The target was a bacterial CBS domain-containing protein: MPIGEICNREVVVADTSLSVTEAAGLMRTHHVGDLVIVEDRGGRRHPVGILTDRDIAVEVVAAGVNPEALTAGDIMAAELATLGESEGLYEALRYMRDKGVRRMPVVDGDGALVGILTLDDLLTLFAEELTNVAKLLSRERQHETDVRR

The starting antibody Fv, numbered sequentially along each chain, was: VH: EVQLQESGPSLVKPSQTLSLTCSVTGDSITSDSWSWIRKFPGNKLEYMGYISYSGRTHYHPSLKSRISITRDTSKNQHYLQLSSVTTEDTATYYCANLGYDYWGEGTLVTVSA VL: DIVLTQSPATLSVTPGDSVSLSCRASQSISNYLHWYQQKSHESPRLLIKYASTLQSGIPSRFSGSGSGTDFTLSINSVETEDFGMYFCQQGNTLNLTFGGGTKLEIK

Predicted complex (target, then binder):
Amino acid sequence: MPIGEICNREVVVADTSLSVTEAAGLMRTHHVGDLVIVEDRGGRRHPVGILTDRDIAVEVVAAGVNPEALTAGDIMAAELATLGESEGLYEALRYMRDKGVRRMPVVDGDGALVGILTLDDLLTLFAEELTNVAKLLSRERQHETDVRR
Amino acid sequence: EVQLQESGPSLVKPSQTLSLTCSVTGDSITSDSWSWIRKFPGNKLEYMGYISYSGRTHYHPSLKSRISITRDTSKNQHYLQLSSVTTEDTATYYCANLGYDYWGEGTLVTVSA
Amino acid sequence: DIVLTQSPATLSVTPGDSVSLSCRASQSISNYLHWYQQKSHESPRLLIKYASTLQSGIPSRFSGSGSGTDFTLSINSVETEDFGMYFCQQGNTLNLTFGGGTKLEIK
């Protein structure tokens, strides 16, 4: 199952020049704990970092640093791991485990942002699949009972 | 209670790499960001950089080509490496958490031939 | 870099005197100015955050004021335990800087 088909395509993004204060506002407005930081390359959005609410709380506010004088680019991680949209789900899970992350941007063949794959979305998908398996097993027991009678 | 303790050699030769360890007890280093600050002879303080709760680093631009801050979360330690040292790197080195005002005792590192 | 200039470099006083220490920034840092104390053979200790917010456990004889570029740390009735170095530190950028320090010494 290619992860491009199951990733969340509604990604809250910001560019590197967005102030930390404005980034916190976006997180609040969209009810998200992170933003994917992007650069425009040829009219397409390329992910270059992730900024989290914990980054702001720990590295800016608690450290006594002025959030209005900082940008997302100033505090985001310099190295960003991404997943290709055509990669399989189990390879993607292994990669996320190896990187120790709960979410990862998904990109196309050119590196442009397609969506985001999160642990919460994956757990929801697995719960739905387990429900479908349970319904299948229930239907199979009923069919077997009808046939043997 | 959180405690920080610096350790490492007190004497380093010029051109070598200065390596220090900060051992943290009373909290996990993955719950906060941890900084290195040094105090030169003559009482000048210099902020060197930090390692974040997630392992991301930020270094002062004047040191960026020579500094590395790393960690070992299983030992609850973080490390300072400063390469190509000169006598001008002689200082007392502190590890700290500036948000909670936790500081180690500091360790004097002398760079001399 | 944001340069913090502290004056005077040394301040000699008798216990019981009241003193003021100056910190001037090379550009506006709003109220993102913090004050530290460092006594001989001790680690730095935060006194004042955000120009004027006294930290828990710090005696009320310490106070801070100012904004923008000019900041003052005041000590009302200096006690013998107050002698040592005082540093201002700006947090207006991630490239944190300290002032050169003021030495408070007994006369």

All structures and binding effects described here were predicted by computation rather than measured.

The first variant combined heavy S31G and Y50A. Heavy Ser31 had hydrogen-bonded through its backbone to target Arg54, and heavy Tyr50 through its side chain to target Glu59. It ranked worse than the starting design, which remained the current lead. Glycine kept the backbone bond, but alanine lost Glu59, as did heavy Arg56, making Y50A the likelier cause.

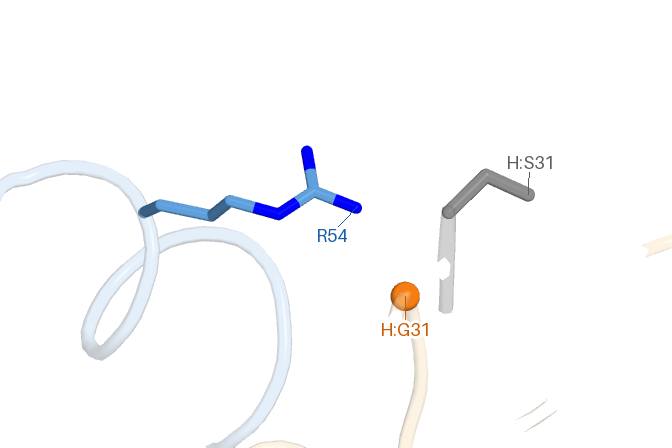
Heavy S31G beside target Arg54, with the old side chain gray, the new orange and target residues blue. These views use one predicted model apiece and draw its polar contacts as dashes; some don't hold up in repeat predictions, and the text doesn't count them.

Light Y32H and N92I replaced a tyrosine lying against the target's Gly64–Pro67 loop and an asparagine hydrogen-bonded to its Asn66. This variant ranked far worse. It could not be placed reliably on the target, perhaps because histidine offers less surface and an isoleucine side chain cannot hydrogen-bond.

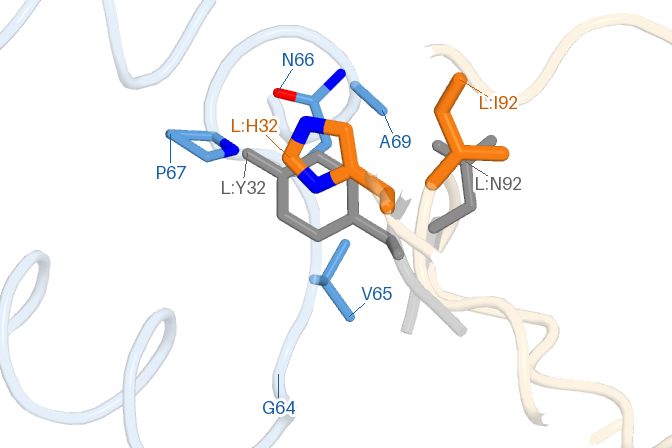
Light Y32H and N92I with target Gly64–Pro67 and Ala69.

Heavy Y53N came with light T93I. Heavy Tyr53 had covered target Arg54, Asp55 and Val58 and hydrogen-bonded to Thr52 and Asp55, while light Thr93 grazed target Val65 and Leu70. The pair ranked worse. Asparagine made only marginal contact and isoleucine nothing persistent, suggesting that the tyrosine's reach across the target helix mattered.

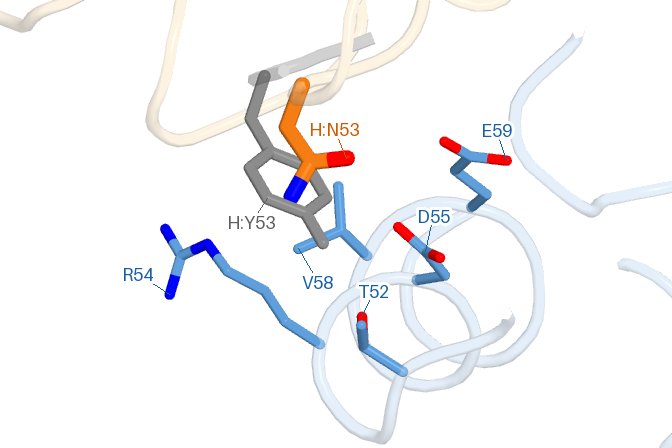
Heavy Y53N with target Thr52, Arg54, Asp55, Val58 and Glu59.

Heavy Y53I and R56N changed that tyrosine and an arginine that formed salt bridges with target Asp55 and Glu59 and contacted Ile75 and Ala77. The result ranked worse than the current lead. Isoleucine still met target Arg54 and Val58 and gained a backbone bond to Glu59, while asparagine reached only Ala77. Losing side-chain partners for the acids probably hurt.

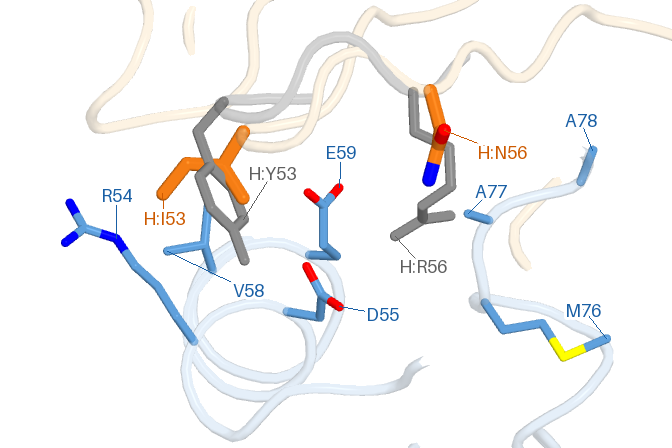
Heavy Y53I and R56N with target Arg54, Asp55, Val58, Glu59 and Ala77.

Heavy S31R and S52T altered serines hydrogen-bonded to target Arg54 and Glu59, respectively. The ranking was essentially unchanged, and neither mutation was kept. Both bonds survived, consistent with the first using the backbone and threonine preserving the hydroxyl for the second.

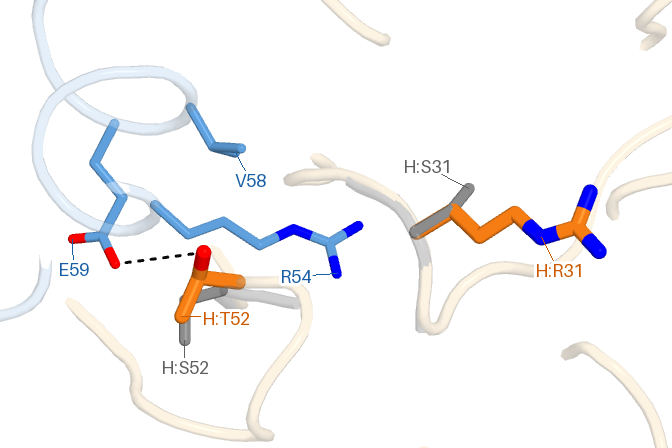
Heavy S31R and S52T with target Arg54, Val58 and Glu59.

Heavy R56G and light Y32L replaced the arginine bridging the target's acids and the tyrosine covering its Gly64–Pro67 loop. The variant ranked far worse, and no dependable binding geometry emerged. Both contact patches may have been undermined at once.

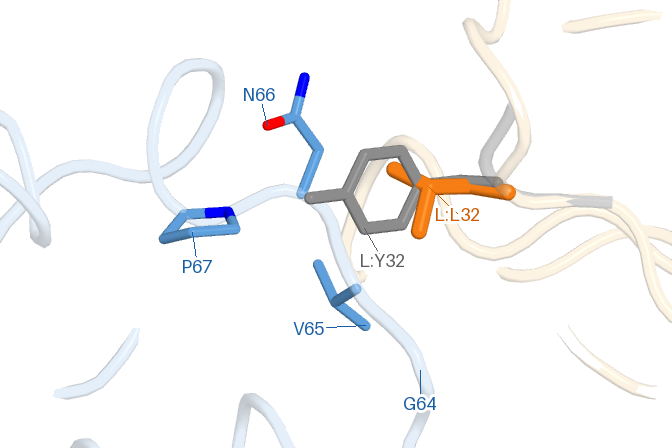
Light Y32L with target Gly64–Pro67.

Heavy S54K and light T93N changed a serine without lasting target contact and the threonine that grazed target Val65 and Leu70. This variant ranked better and became the current lead. Heavy Lys54 formed a salt bridge with target Asp55, whereas light Asn93 stayed peripheral, so the added positive charge was the more plausible explanation.

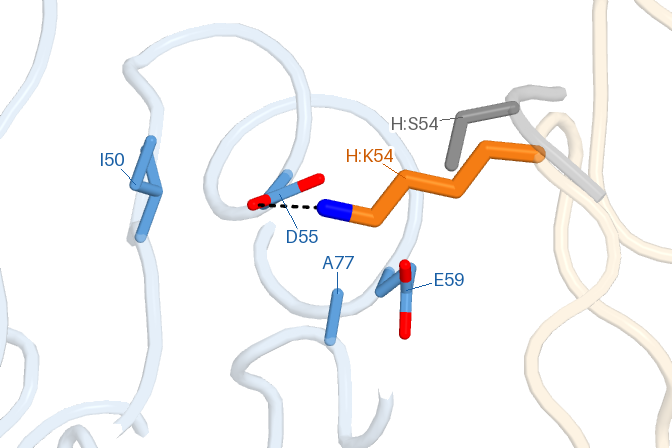
Heavy S54K with target Ile50, Asp55, Glu59 and Ala77.

Heavy Y50W and light Y32V exchanged the tyrosines contacting target Glu59 and Gly64–Pro67, respectively. Together they ranked worse. Tryptophan only brushed Glu59, and valine covered just Val65 and Asn66. Contacts gained by heavy Ser52 and light His34 apparently did not offset the missing hydroxyl and reduced loop coverage.

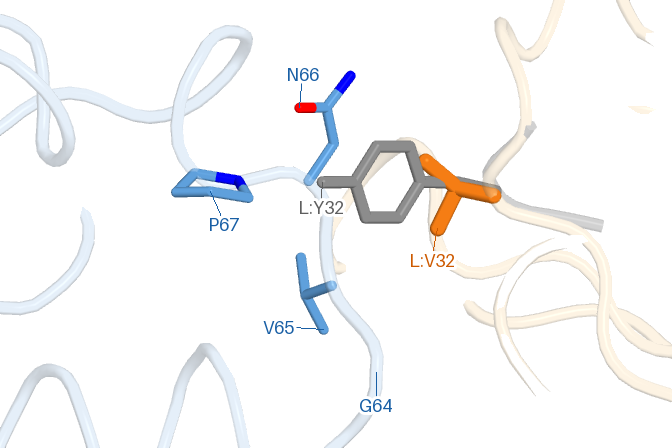
Light Y32V with target Gly64–Pro67.

Heavy S52Q and K54M replaced a serine resting against target Glu59 and the lysine paired with target Asp55. The combination ranked far worse. Glutamine hydrogen-bonded to Glu59, but uncharged methionine found no stable partner, pointing to the lost salt bridge, although glutamine's bulk could have contributed.

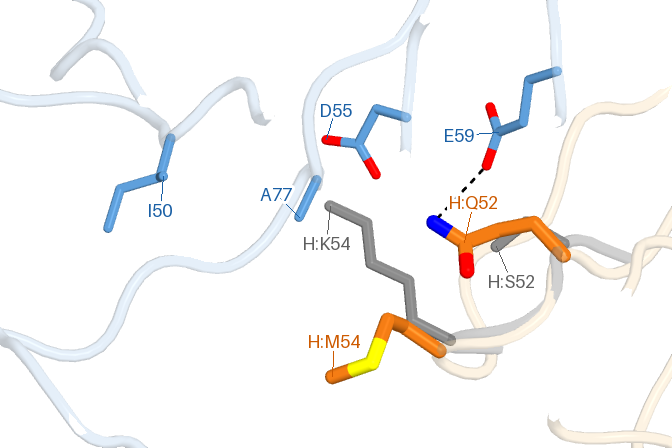
Heavy S52Q and K54M with target Ile50, Asp55, Glu59 and Ala77.

Heavy S33N accompanied light G91M. The serine had skimmed target Val58 and Glu59, and the glycine shared a backbone hydrogen bond with target Asn66. Ranking better, the variant became the current lead. Heavy Asn33 bonded to the Val58 backbone and light Met91 settled against target Gly64. These longer side chains may have outweighed the contacts lost by light Tyr32 and His34.

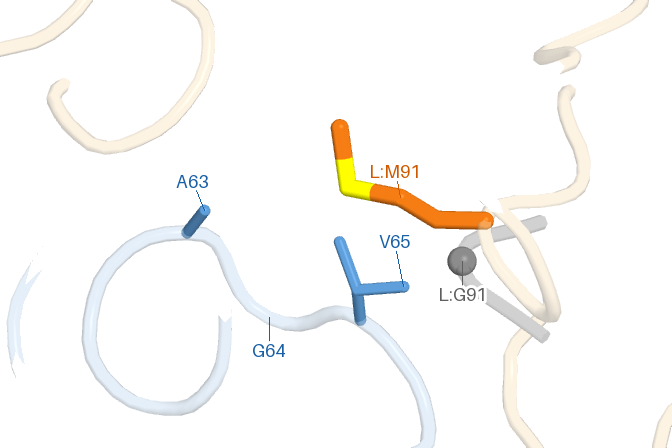
Light G91M with target Ala63, Gly64 and Val65.

Light M91G and N92Y removed that methionine from target Gly64 and replaced the asparagine bonded to target Asn66. This pair ranked far worse. Glycine recovered its backbone bond, tyrosine lay against target Asn66 and Ala69, and light Tyr32 gained loop contacts. These gains left the large drop poorly explained, though the lost amide bond may have mattered.

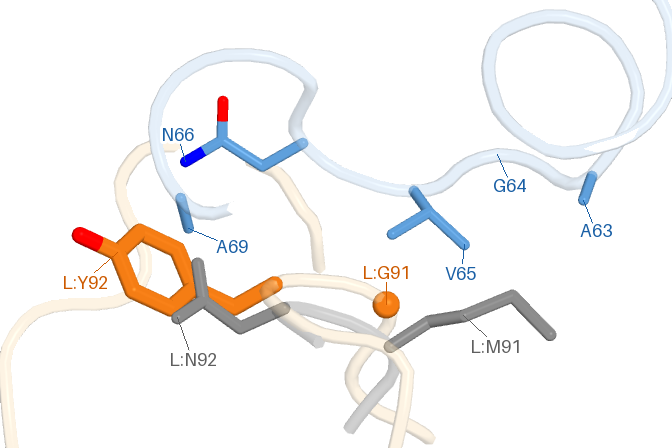
Light M91G and N92Y with target Ala63–Asn66 and Ala69.

Heavy Y100L and light L94N changed a tyrosine with no consistent target contact and a leucine touching target Val65, Leu70 and Asp74. The variant ranked better, and both mutations entered the current lead. Heavy Leu100 remained unengaged, and light Asn94 touched only Leu70. The benefit may have been indirect: heavy Asn33 and Tyr50 closed against target Glu59, and heavy Leu98 against target Ala63, although other contacts lapsed.

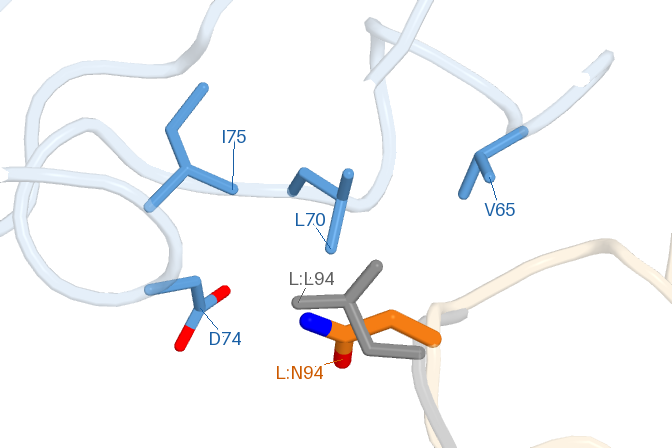
Light L94N with target Val65, Leu70, Asp74 and Ile75.

Heavy K54L and L98I altered the residues contacting target Asp55 and Ala63, respectively. Against the current lead, they ranked far worse. Isoleucine retained Ala63, but leucine could not form the salt bridge, and heavy Asn33 lost its contacts. Although heavy Arg56 picked up Asp55, removing the lysine again seemed costly.

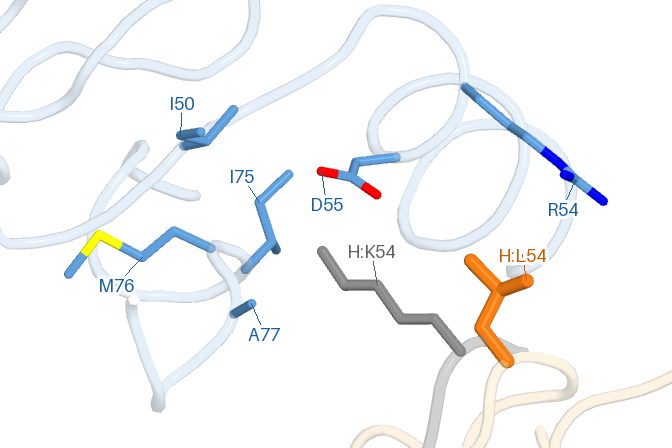
Heavy K54L with target Ile50, Arg54, Asp55 and Ile75–Ala77.

Light Y32H and N94D replaced the tyrosine over target Gly64–Asn66 and the asparagine beside target Leu70. The resulting variant ranked far worse. Histidine bonded to the Gly64 backbone but lost Val65, aspartate kept Leu70, and heavy Tyr50 released target Glu59. Reduced loop coverage or a negative charge near target Asp74 could have been responsible.

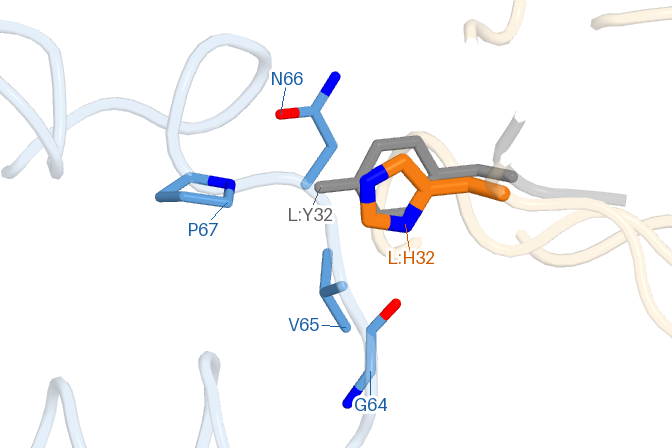
Light Y32H with target Gly64–Pro67.

Heavy N33S and light M91G restored starting residues. The asparagine had engaged target Val58 and Glu59, while the methionine now touched target Val65 and shared a backbone bond with Asn66. The reversion ranked worse. Serine scarcely reached the helix and glycine kept only the backbone bond, supporting the longer pair without separating their contributions.

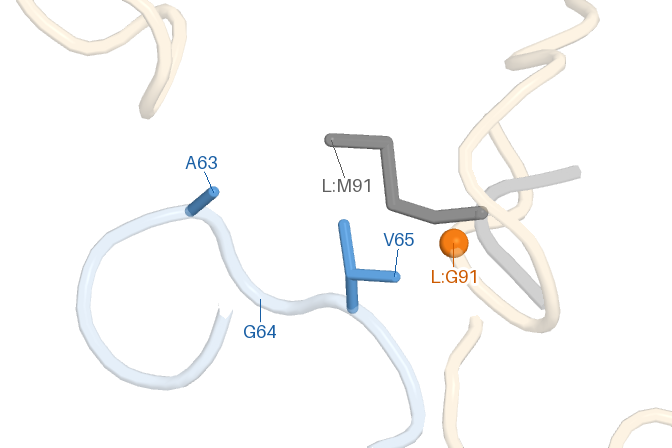
Light M91G with target Ala63, Gly64 and Val65.

Heavy N33K and Y53K replaced that asparagine and the tyrosine spanning target Arg54, Asp55 and Val58. This variant ranked far worse and yielded no trustworthy complex. Even beside acidic residues, positive charge apparently could not substitute for a compact amide and an aromatic ring.

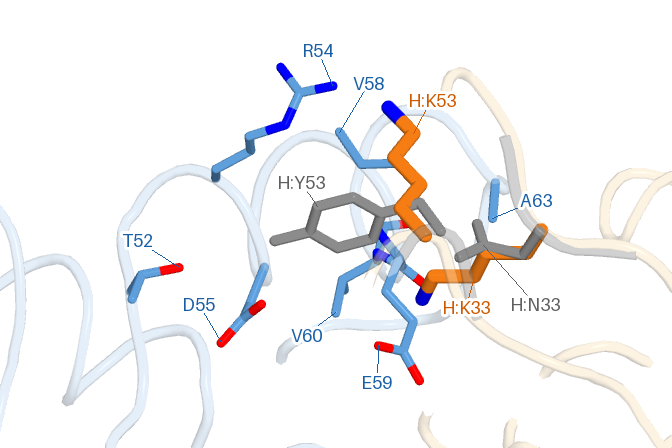
Heavy N33K and Y53K, overlaid on the earlier pose, with target Arg54, Asp55, Val58 and Glu59.

Heavy Y50R and G99M changed the tyrosine bonded to target Glu59 and a glycine just reaching target Ala63. The pair ranked far worse. Its placement was too uncertain to assign contacts, though crowding by the long side chains was possible.

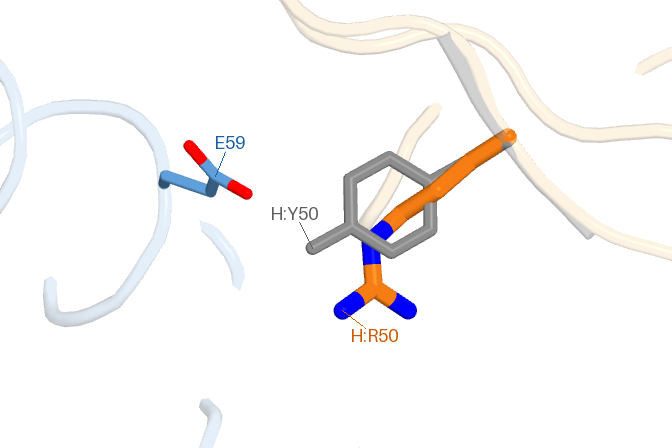
Heavy Y50R, overlaid on the earlier pose, with target Glu59.

The best design carried heavy S33N, S54K and Y100L with light G91M, T93N and L94N. It ranked far better than the start and had a confidently predicted interface. Its sequence was: VH: EVQLQESGPSLVKPSQTLSLTCSVTGDSITSDNWSWIRKFPGNKLEYMGYISYKGRTHYHPSLKSRISITRDTSKNQHYLQLSSVTTEDTATYYCANLGLDYWGEGTLVTVSA VL: DIVLTQSPATLSVTPGDSVSLSCRASQSISNYLHWYQQKSHESPRLLIKYASTLQSGIPSRFSGSGSGTDFTLSINSVETEDFGMYFCQQMNNNNLTFGGGTKLEIK

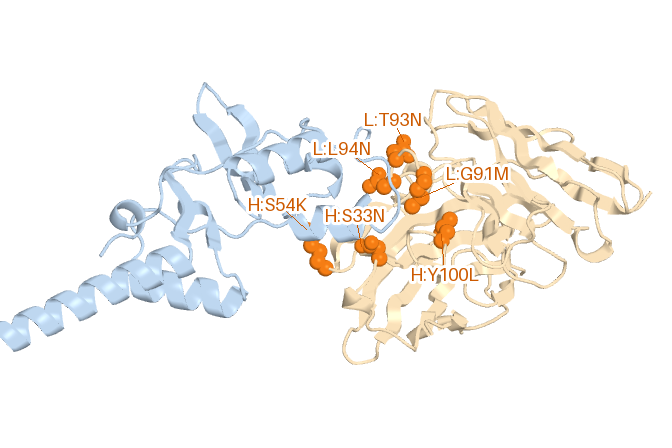
The final complex, with the target pale blue, the binder pale orange and side chains differing from the start as orange spheres.

Overall, the predictions favored a binder that engaged both the target's acidic helix and the following loop, although paired mutations left individual contributions inferred. At the helix, they favored positive charges at heavy 54 and 56 for target Asp55 and Glu59, tyrosines at heavy 50 and 53 to combine packing with hydrogen bonding, and an amide at heavy 33 for the target Val58 backbone. Along the loop, they favored a broad ring at light 32, hydrophobic side chains at light 91 and heavy 98, asparagine at light 92 for target Asn66, and a neutral residue at light 94 beside target Leu70. They argued against replacing these tyrosines, even with basic residues, removing the charges at heavy 54 or 56, or exchanging light Asn92 for a bulky, less polar side chain.